The target was elongation factor P from Deinococcus deserti.

Target sequence (residues cited without a prefix): MISVTELRNGTKVEMDGGLWECLDYSHLKMGRGGAKVVTKFRNMETGSIVDRTFNSGEKLQDIYVEGKKMQYLYKDGADFMFMDMDTFEQVILPPSLVGDAAKFMKENTEVEVAMYGEKALTITLPNQVILKIVETDPGVRGDTVSGGTKPAKLETGAVVQVPLFVEQDTNVKVDTRTGQYLSRA

Starting antibody Fv (heavy chain H: and light chain L:, each numbered sequentially): VH: QVQLVQSGAEVKKPGASVKVSCKASGYTFTDDDINWMRQAPGQGLEWMGWIDPKNGETTYADKFQGRVTFTLDTSISTAYMELSRLRSDDTAVYYCARENVGSSPMAFDKWGQGTLVTVSS VL: DVVMTQSPLSLPVTLGQPASISCRSSQSLQKLPSETFLHWYLQKPGQSPQLLIYLASRRFWGVPDRFSGSGSGTDFTLKISRVEAEDVGVYYCMQSSEAPFTFGQGTKLEIK

In silico complex, binder last:
Amino acid sequence: MISVTELRNGTKVEMDGGLWECLDYSHLKMGRGGAKVVTKFRNMETGSIVDRTFNSGEKLQDIYVEGKKMQYLYKDGADFMFMDMDTFEQVILPPSLVGDAAKFMKENTEVEVAMYGEKALTITLPNQVILKIVETDPGVRGDTVSGGTKPAKLETGAVVQVPLFVEQDTNVKVDTRTGQYLSRA
Amino acid sequence: QVQLVQSGAEVKKPGASVKVSCKASGYTFTDDDINWMRQAPGQGLEWMGWIDPKNGETTYADKFQGRVTFTLDTSISTAYMELSRLRSDDTAVYYCARENVGSSPMAFDKWGQGTLVTVSS
Amino acid sequence: DVVMTQSPLSLPVTLGQPASISCRSSQSLQKLPSETFLHWYLQKPGQSPQLLIYLASRRFWGVPDRFSGSGSGTDFTLKISRVEAEDVGVYYCMQSSEAPFTFGQGTKLEIK
């Protein structure tokens, strides 16, 4: 149990029948007698985001969520197979958990999985990954004209915008948070 | 169906006190704060304060500090506002309202029907 | 105290035409990076107020989509894209960024 006045970004709680992560908080001055804590929470299972208001005397049940390092092995039907990097045991993660991370996840990519007990809640990719372009229009050589981009299909199936000079079979660095091309690798 | 049902109209003399009730139904009474407002005839709305139904903690607007008291009876899901030493300029419609902390934070999503308090000699 | 100023105070509108109501606060109402503690209410004739818009731009349940709120910091606007007969009443903005919570003076919308 923690006081709502101890909430910080990243604090994880069990409330309203769900598991929630605090994304933002602020204390509103309410005169001499108290304060309100206005918050934004993300449901760790559904990804839904809600606003909640608490009075400063309220308490919440804090929870422990462990980050586990895992390596993506391969896809088996709809399921994604991973290896726990501490125990080397194979773990199946469902497509609902992997979600859009699959767009930037090739075999042997290391990820972090948030665990509540034995339940996997979220998966986090490295901020940057190196992926190969498998399809794009031919590149343009010569003096660079800034501002031009073209679509490029990555080995993972995702499409990103790249500069016109970038060619098929080029390895590129991609920001996994924005889906944006960063550089050639 | 969330409802706030207030007590009936009152006529008071200057110097008296009035106690307005606000009975809640359709939700867990202790989940959401009760705020009190008033509206003088032909005028706008004025916030008077709030009460936390979990613990009875109150905040009063400075203008009403020392004259207004908010109380609860949680066994019947009812909030009360008592205003003492009434003056003619306390003539107004008094409202209770719920702040739903989970769906419309810091806004009042349900209001009582209002209670007219008339202060006259 | 945070002063809330509405304009216009009287707004005659022809049925089916748009309406716009302005609300200005004496200080910023933003308390979270994405949240501004300004709300809009409608008080229809003979009724208690009802919530229309909360947190500047979020439409409350059951409110028709012809109502929209916008603005940030200190300047806010309520718009009605097509005024209907049921929209008649007094519109109030309210801030709840700090106590005391304060209301604008009200804007009376009438059909001309």
């Amino acid at each position: 149990m923690i006081s709502v006045t101890e909430l910080r970004n990243g604090t994880k709680v069990e409330m309203d029948g769900g598991l929630w992560e605090c994304l933002d908080y602020s204390h509103l001055k309410m005169g001499r007698g108290g304060a309100k804590v206005v918050t934004k929470f993300r449901n760790m299972e559904t990804g839904s985001i809600v606003d909640r208001t608490f009075n400063s005397g309220e308490k919440l049940q804090d929870i422990y969520v462990e980050g586990k390092k895992m390596q993506y092995l391969y896809k088996d039907g709809a399921d994604f197979m991973f290896m726990d990097m501490d125990t080397f045991e194979q773990v199946i993660l469902p497509p609902s958990l992997v979600g859009d991370a699959a767009k930037f996840m090739k075999e042997n990519t290391e990820v972090e999985v948030a665990m509540y007990g034995e339940k996997a809640l979220t998966i986090t990719l490295p901020n940057q990954v190196i992926l190969k372009i498998v399809e794009t229009d031919p590149g343009v050589r010569g003096d660079t004209v800034s501002g031009g981009t073209k679509p490029a299909k990555l080995e993972t199936g995702a499409v990103v915008q790249v500069p016109l000079f970038v060619e098929q079979d080029t390895n590129v660095k991609v920001d996994t948070r924005t889906g944006q091309y960063l550089s050639r690798a | 169906q969330v409802q706030l049902v207030q007590s009936g109209a009152e006529v008071k003399k200057p110097g008296a006190s009035v106690k307005v009730s606000c009975k809640a139904s359709g939700y867990t009474f202790t989940d959401d704060d009760i705020n009190w407002m008033r509206q003088a005839p032909g005028q706008g709305l004025e916030w008077m304060g709030w009460i936390d139904p979990k613990n009875g903690e109150t905040t009063y607007a400075d203008k009403f500090q020392g004259r207004v008291t908010f109380t609860l009876d949680t066994s019947i899901s009812t909030a009360y506002m008592e205003l003492s030493r009434l003056r003619s300029d306390d003539t107004a419609v008094y409202y209770c309202a719920r702040e739903n902390v989970g769906s419309s934070p810091m806004a009042f999503d349900k209001w009582g029907q209002g209670t007219l308090v008339t202060v006259s000699s | 105290d945070v002063v809330m100023t509405q304009s216009p105070l009287s707004l005659p509108v022809t049925l089916g035409q748009p309406a716009s109501i302005s609300c200005r606060s004496s200080q910023s109402l933003q308390k979270l990076p994405s949240e501004t503690f300004l709300h809009w209410y409608l008080q229809k004739p003979g009724q208690s107020p009802q919530l229309l818009i909360y947190l500047a731009s979020r439409r409350f349940w059951g409110v028709p989509d012809r109502f929209s709120g916008s603005g940030s910091g200190t300047d806010f606007t309520l718009k009605i894209s097509r005024v209907e007969a049921e929209d008649v009443g007094v519109y109030y903005c309210m801030q709840s960024s700090e106590a005391p919570f304060t209301f604008g003076q009200g804007t009376k919308l009438e059909i001309k």

All structures and changes in binding described here were predicted by computation, and none was measured.

The first mutant, L: lysine 31 to arginine in CDR-L1, was predicted to leave the stability of the complex about the same. Both residues lay against the target's Leu28 and made a backbone hydrogen bond to Ser26. Arginine added a hydrogen bond to the backbone of His27, while elsewhere H:Asp52 came near the like charge of Glu58. The starting sequence remained the working design.

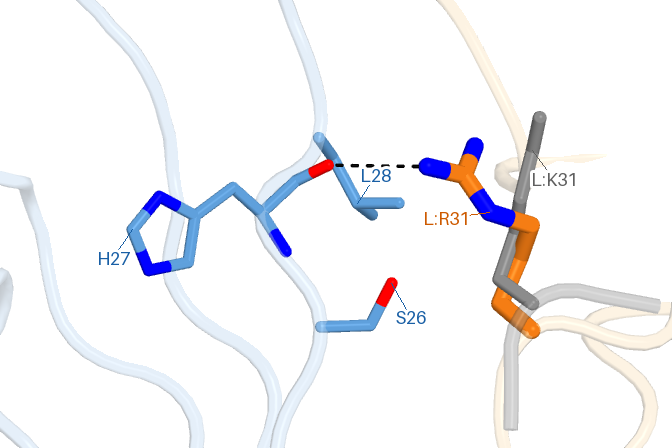
L: lysine 31 (gray) to arginine (orange), with target residues Ser26, His27 and Leu28 in blue. Throughout, dashed lines are the polar contacts of just the one model drawn; the discussion ignores those that don't recur across predictions.

Together, L: proline 33 to isoleucine and L: glutamate 98 to proline were predicted to destabilize the complex. L:Pro33 had rested on Asp24, and L:Glu98, in CDR-L3, had only grazed Lys29 and Met30. The mutant could not be placed reliably on the target, so its contacts offered no explanation, and it was set aside.

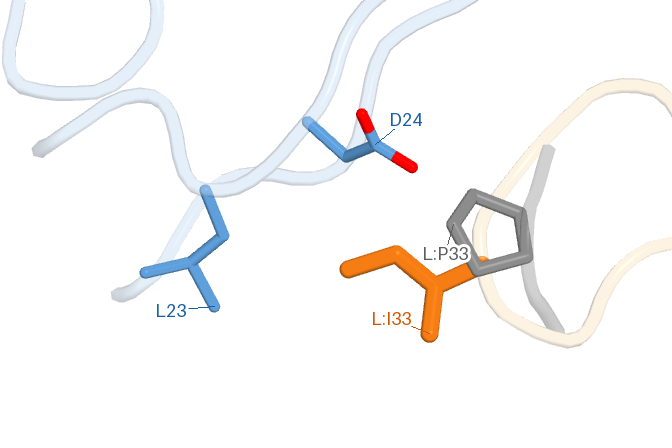
L: proline 33 to isoleucine, beside target Leu23 and Asp24.

Destabilization was also predicted for L: glutamate 35 to phenylalanine with L: alanine 99 to glutamate. In CDR-L1, L:Glu35 had formed a salt bridge with Lys40, although it lay near the negative Asp51; in CDR-L3, L:Ala99 had touched Met30. The mutant's binding geometry was too uncertain to interpret, and neither substitution was kept.

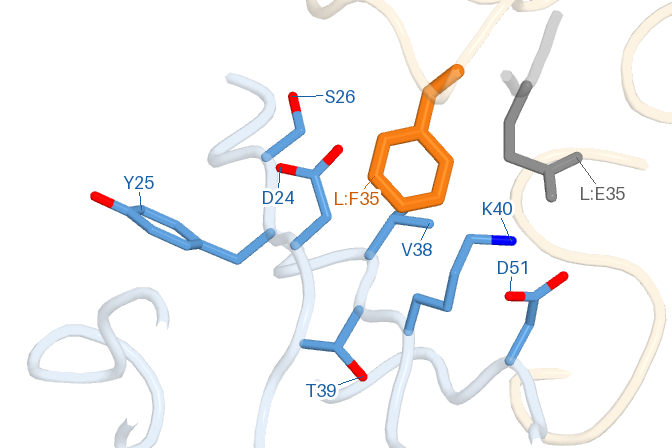
L: glutamate 35 to phenylalanine, with target residues including Val38, Lys40 and Asp51.

H: glycine 102 to lysine, in CDR-H3, was predicted to stabilize the complex. Glycine had scarcely reached Asp51 and Arg52, whereas lysine lay against Arg52 and Asp16 and formed a salt bridge with the latter. A long side chain probably suited this spot because its methylene groups supplied contact surface while its amine could reach an acid. H:Lys102 entered the working design.

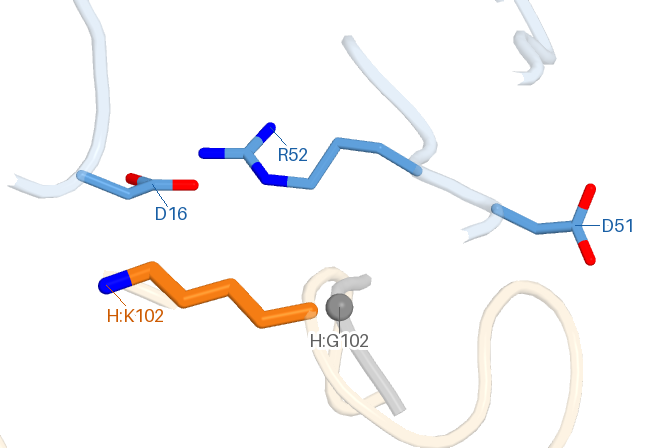
H: glycine 102 to lysine, with target Asp16, Asp51 and Arg52.

The mutant combining L: leucine 32 to serine with L: serine 97 to methionine was predicted to stabilize the complex further. Leucine had covered Asp24, Tyr25, Ser26, Val38 and Thr39 on the target's strands, while serine merely brushed Tyr25 and Ser26. L:Met97 extended a glancing contact with Leu28 to Lys29 and Met30, and H:Thr59 lost its contact with Met30. These changes did not readily explain the gain, and neither substitution could be credited alone. Both were carried forward.

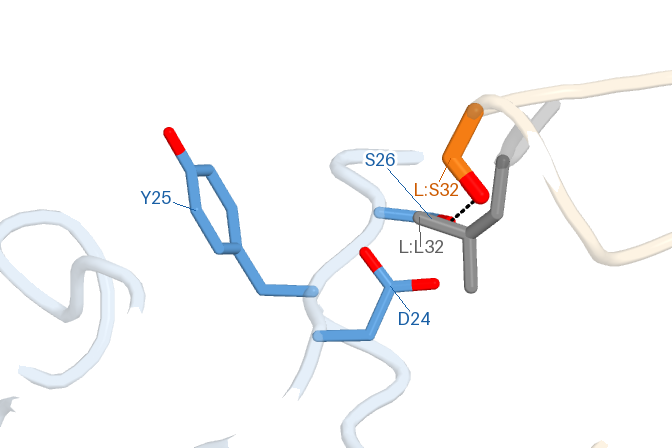
L: leucine 32 to serine near target Asp24, Tyr25 and Ser26, with the earlier binder superimposed on the new pose.

Changing H: proline 105 to tyrosine was predicted to destabilize the complex. This CDR-H3 proline had fitted against Val38 and Asp51, but tyrosine found no lasting contact. New hydrogen bonds joined H:Ser104 to Thr53 and L:Ser32 to Asp24, yet the backbone hydrogen bond between H:Val101 and Thr53 disappeared, as did the packing of H:Trp50 against Lys36. The compact, rigid proline may have held the loop in a suitable shape, and it was retained.

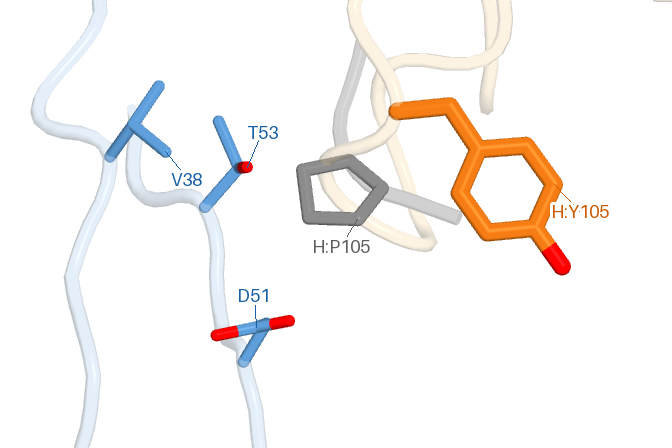
H: proline 105 to tyrosine, with target Val38, Asp51 and Thr53.

In the same loop, H: valine 101 to serine brought a predicted stabilization. The main-chain hydrogen bond to Thr53 survived, while valine's packing against that residue was lost. A small polar side chain may have been easier to accommodate beside the strand, although no new contact accounted for the improvement. The working design took up H:Ser101.

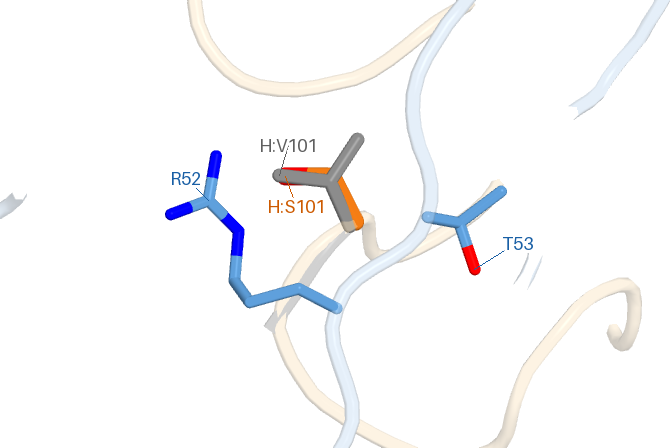
H: valine 101 to serine, beside target Arg52 and Thr53.

The complex was predicted to be destabilized by H: lysine 54 to tyrosine, in CDR-H2. Lysine had lain against Glu58, in a target loop, and formed a salt bridge with it. The neutral aromatic ring made no persistent contact, suggesting that the positive charge had been useful. Lysine stayed.

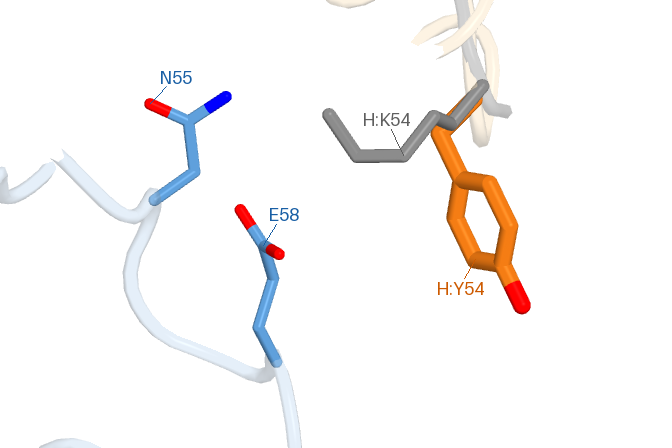
H: lysine 54 to tyrosine, with target Asn55 and Glu58.

For H: lysine 102 to glutamine with L: serine 96 to phenylalanine, the prediction was a large destabilization. Glutamine kept the contact with Arg52 but lacked the charge to pair with Asp16, a bridge that lysine itself made in only some models. L:Phe96 pressed against Leu28, which serine had only skimmed, while H:Met106 lost Leu28 and Val38 and L:Phe37 lost Val38. The new ring may have disturbed this hydrophobic cluster, but the two effects could not be separated. Both substitutions were dropped.

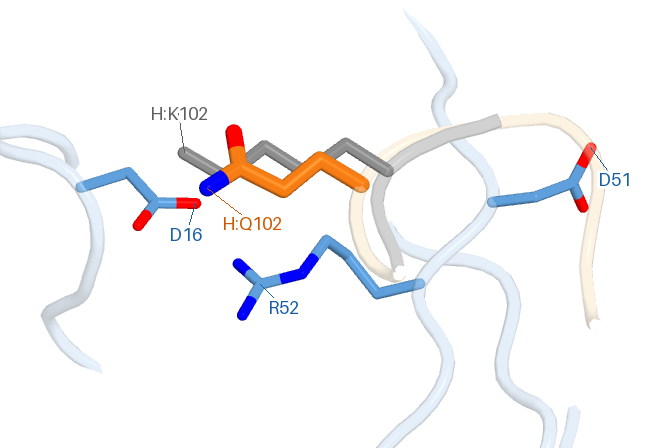
H: lysine 102 to glutamine, with target Asp16, Asp51 and Arg52.

H: aspartate 33 to serine, in CDR-H1, was predicted to destabilize the complex. Aspartate had made a salt bridge with Lys36 and a hydrogen bond to Asn55; serine managed only a hydrogen bond to Lys36. Elsewhere, H:Met106 replaced H:Trp50 against Met30, and H:Lys102 regained its bridge to Asp16. These shifts apparently did not repay the lost charge pair, and aspartate was kept.

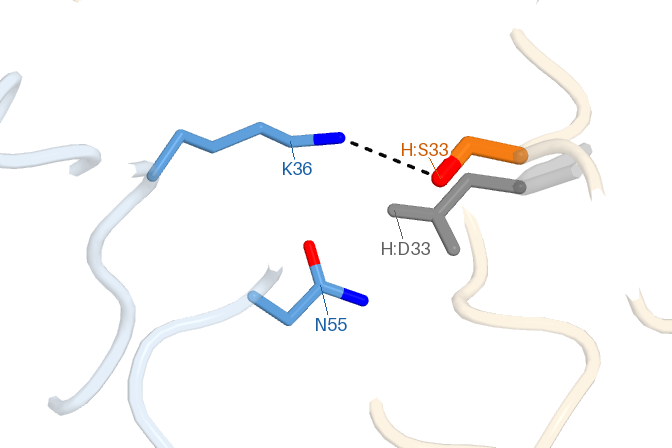
H: aspartate 33 to serine, with target Lys36 and Asn55.

L: glutamate 35 to phenylalanine and L: alanine 99 to glutamate were then combined again, and this time predicted stability was essentially unchanged. Phenylalanine gave up the salt bridge to Lys40, removed a negative charge near Asp24, and spread over Asp24, Tyr25, Val38, Thr39, Lys40 and Asp51. L:Ser32 and L:Ser34 gained hydrogen bonds to Asp24, and L:Glu99 kept the Met30 contact while bonding to the backbone of Gly31. The pair was not adopted, but its effect evidently depended on the surrounding sequence. Among the intervening changes, removal of L:Leu32 from much of the same patch may have made room for the ring.

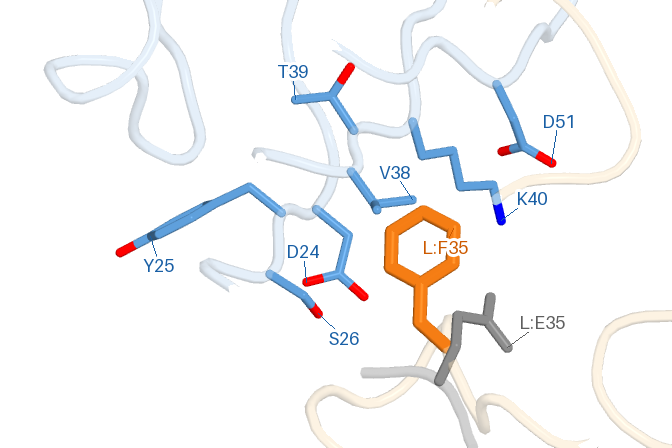
L: glutamate 35 to phenylalanine, with target residues including Asp24, Tyr25 and Lys40.

Pairing L: glutamate 35 to phenylalanine with L: methionine 97 to serine was predicted to stabilize the complex. The ring again traded the salt bridge for broad packing, here on Tyr25, Val38, Thr39, Lys40 and Asp51, and L:Ser32 and L:Ser34 again bonded to Asp24. Position 97 touched the target only lightly with either residue. An uncharged ring plausibly suited a partly nonpolar patch flanked by acids, though the difference from the preceding mutant could have come from keeping L:Ala99, restoring L:Ser97, or both. The working design acquired both substitutions.

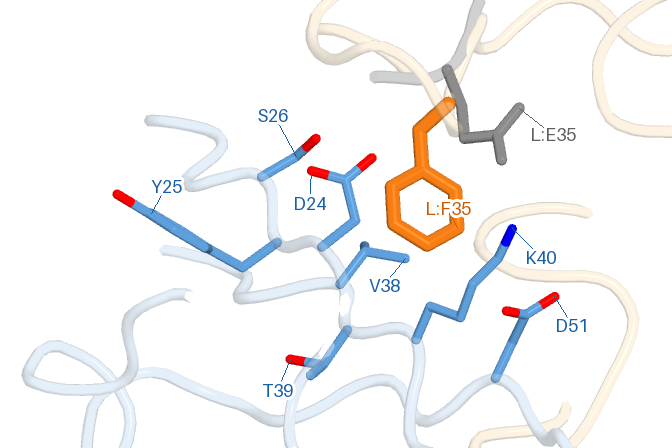
L: glutamate 35 to phenylalanine, with target residues including Tyr25, Val38, Thr39 and Asp51.

H: proline 105 to tyrosine together with L: serine 32 to tyrosine was predicted to destabilize the complex severely. H:Tyr105 made only marginal contact with Asp51 and Thr53, in place of proline's fit against Val38 and Asp51. L:Tyr32 exchanged hydrogen bonds to Asp24 and Ser26 for faint contacts with Asn9, Tyr25 and Ser26. Despite some new packing elsewhere, L:Ser34 lost its backbone bond to Asp24 and L:Phe35 left Lys40. Both sites seemed poorly suited to bulky rings, and the mutant was discarded.

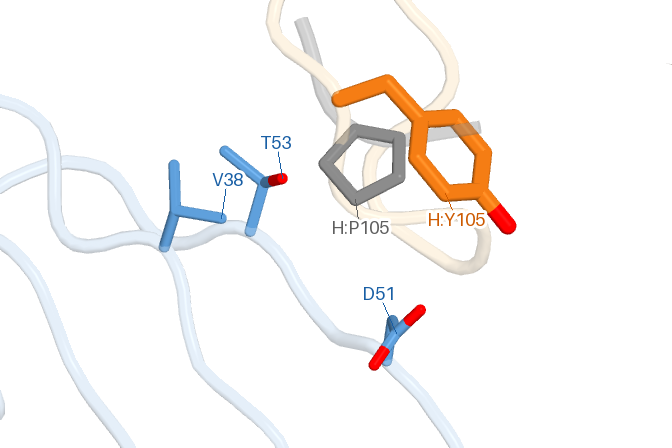
H: proline 105 to tyrosine, beside target Val38, Asp51 and Thr53.

A charge reversal, H: aspartate 33 to arginine, was predicted to be destabilizing. Arginine lay against Lys36, setting two positive charges together where there had been a salt bridge. The hydrogen bond to Asn55 was lost, as was that between L:Ser32 and Ser26. Taken with the serine mutant, this pointed to a preference for an acid, and H:Asp33 remained.

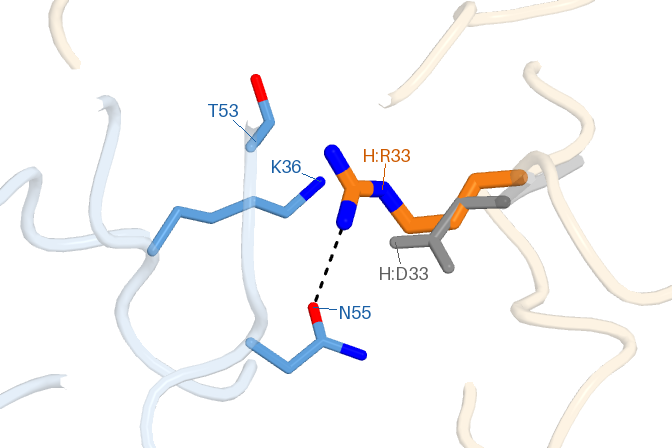
H: aspartate 33 to arginine, with target Lys36, Thr53 and Asn55.

When H: proline 105 to tyrosine accompanied L: arginine 58 to tyrosine, strong destabilization was predicted. H:Tyr105 hardly reached Thr53, and L:Ser32 lost its bond to Ser26. L:Arg58, in CDR-L2, had formed a salt bridge with Asp51 despite the nearby Lys40, whereas its replacement held no stable contact. Asp51 thus lost two partners at once, which may explain the size of the effect. The working design was left as it stood.

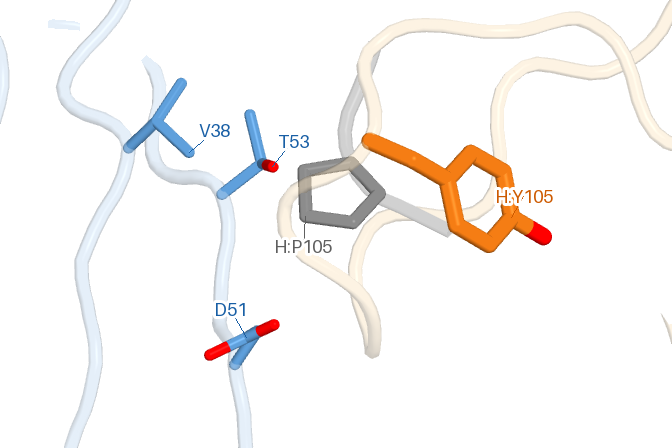
H: proline 105 to tyrosine, shown with target Val38, Asp51 and Thr53.

L: lysine 31 to glutamate made no appreciable difference to predicted stability. Either side chain rested against Leu28. Since arginine had also been neutral in effect, the aliphatic stem common to all three probably mattered more than the terminal charge. Lysine was retained.

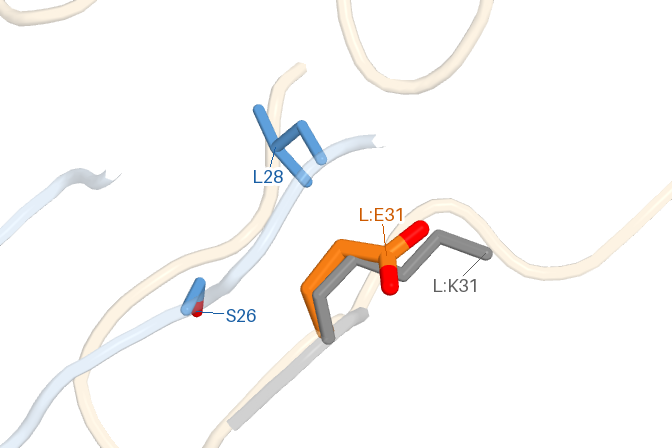
L: lysine 31 to glutamate, beside target Ser26 and Leu28.

H: proline 105 to leucine with L: serine 32 to lysine was predicted to destabilize the complex. Leucine touched Asp51 and Arg52 but not Val38. L:Lys32 replaced serine's hydrogen bonds with a salt bridge to Asp24, a bond to the backbone of Tyr25 and packing against Ser26. Other contacts formed at Thr53 and Ser26, but H:Met106 lost Leu28, L:Phe35 lost Lys40, and L:Ser34 lost its backbone bond to Asp24. The new interactions apparently did not compensate for those displaced, and the pair was not kept.

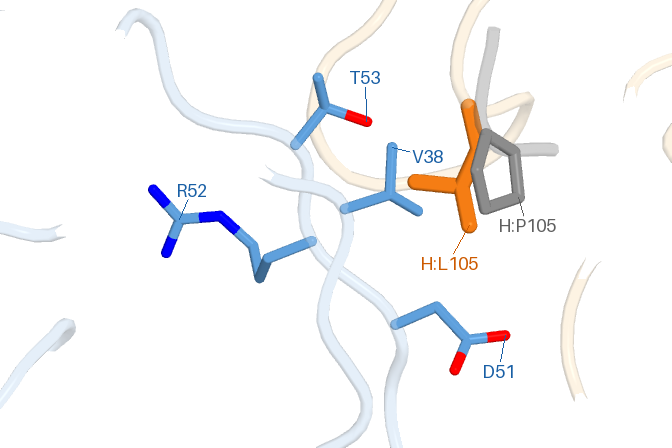
H: proline 105 to leucine, with target Val38, Asp51, Arg52 and Thr53.

The best design overall therefore differed from the start by H: valine 101 to serine, H: glycine 102 to lysine, L: leucine 32 to serine and L: glutamate 35 to phenylalanine. It was predicted to form a far more stable complex, with moderate confidence in the modelled interface.

Its sequence was: VH: QVQLVQSGAEVKKPGASVKVSCKASGYTFTDDDINWMRQAPGQGLEWMGWIDPKNGETTYADKFQGRVTFTLDTSISTAYMELSRLRSDDTAVYYCARENSKSSPMAFDKWGQGTLVTVSS VL: DVVMTQSPLSLPVTLGQPASISCRSSQSLQKSPSFTFLHWYLQKPGQSPQLLIYLASRRFWGVPDRFSGSGSGTDFTLKISRVEAEDVGVYYCMQSSEAPFTFGQGTKLEIK

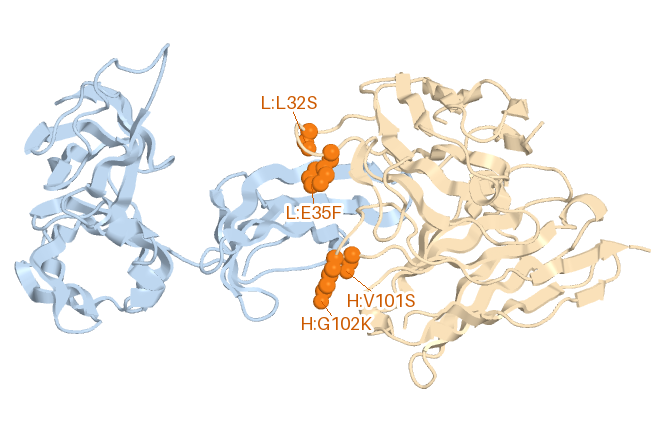
The whole final complex, with the target in pale blue, the binder in pale orange and side chains that differ from the start as orange spheres.

The predictions favored a binder that covered the nonpolar side chains of the target's strands and matched the charges around them. H:Pro105, H:Met106, L:Phe35 and L:Phe37 gathered on Val38, with H:Met106 and L:Phe37 also reaching Leu28, while L:Ala99 and L:Phe101 met Met30. Lys36 lay against H:Trp50 and paired with two acids, H:Asp33 and H:Glu99, and Asn55 bonded to H:Asp33 and H:Asp52. Lysine was preferred at H:102, beside Arg52 and Asp16, and at H:54, although its bridge to Glu58 was not evident in the final model. L:Arg58 supplied the countercharge for Asp51.

Compact residues were favored elsewhere: proline at H:105, serine at H:101, where the backbone bonded to Thr53, and serine at L:32, which joined L:Ser34 in bonding to Asp24 beside the aromatic L:35. The preferences at L:32, L:35 and L:58 rested on paired substitutions, while L:31 tolerated either charge. The predictions argued against removing or reversing the charge at H:33, putting tyrosine in place of the basic residues at H:54 and L:58, enlarging H:105 and, less certainly, adding bulk at L:32 or L:96.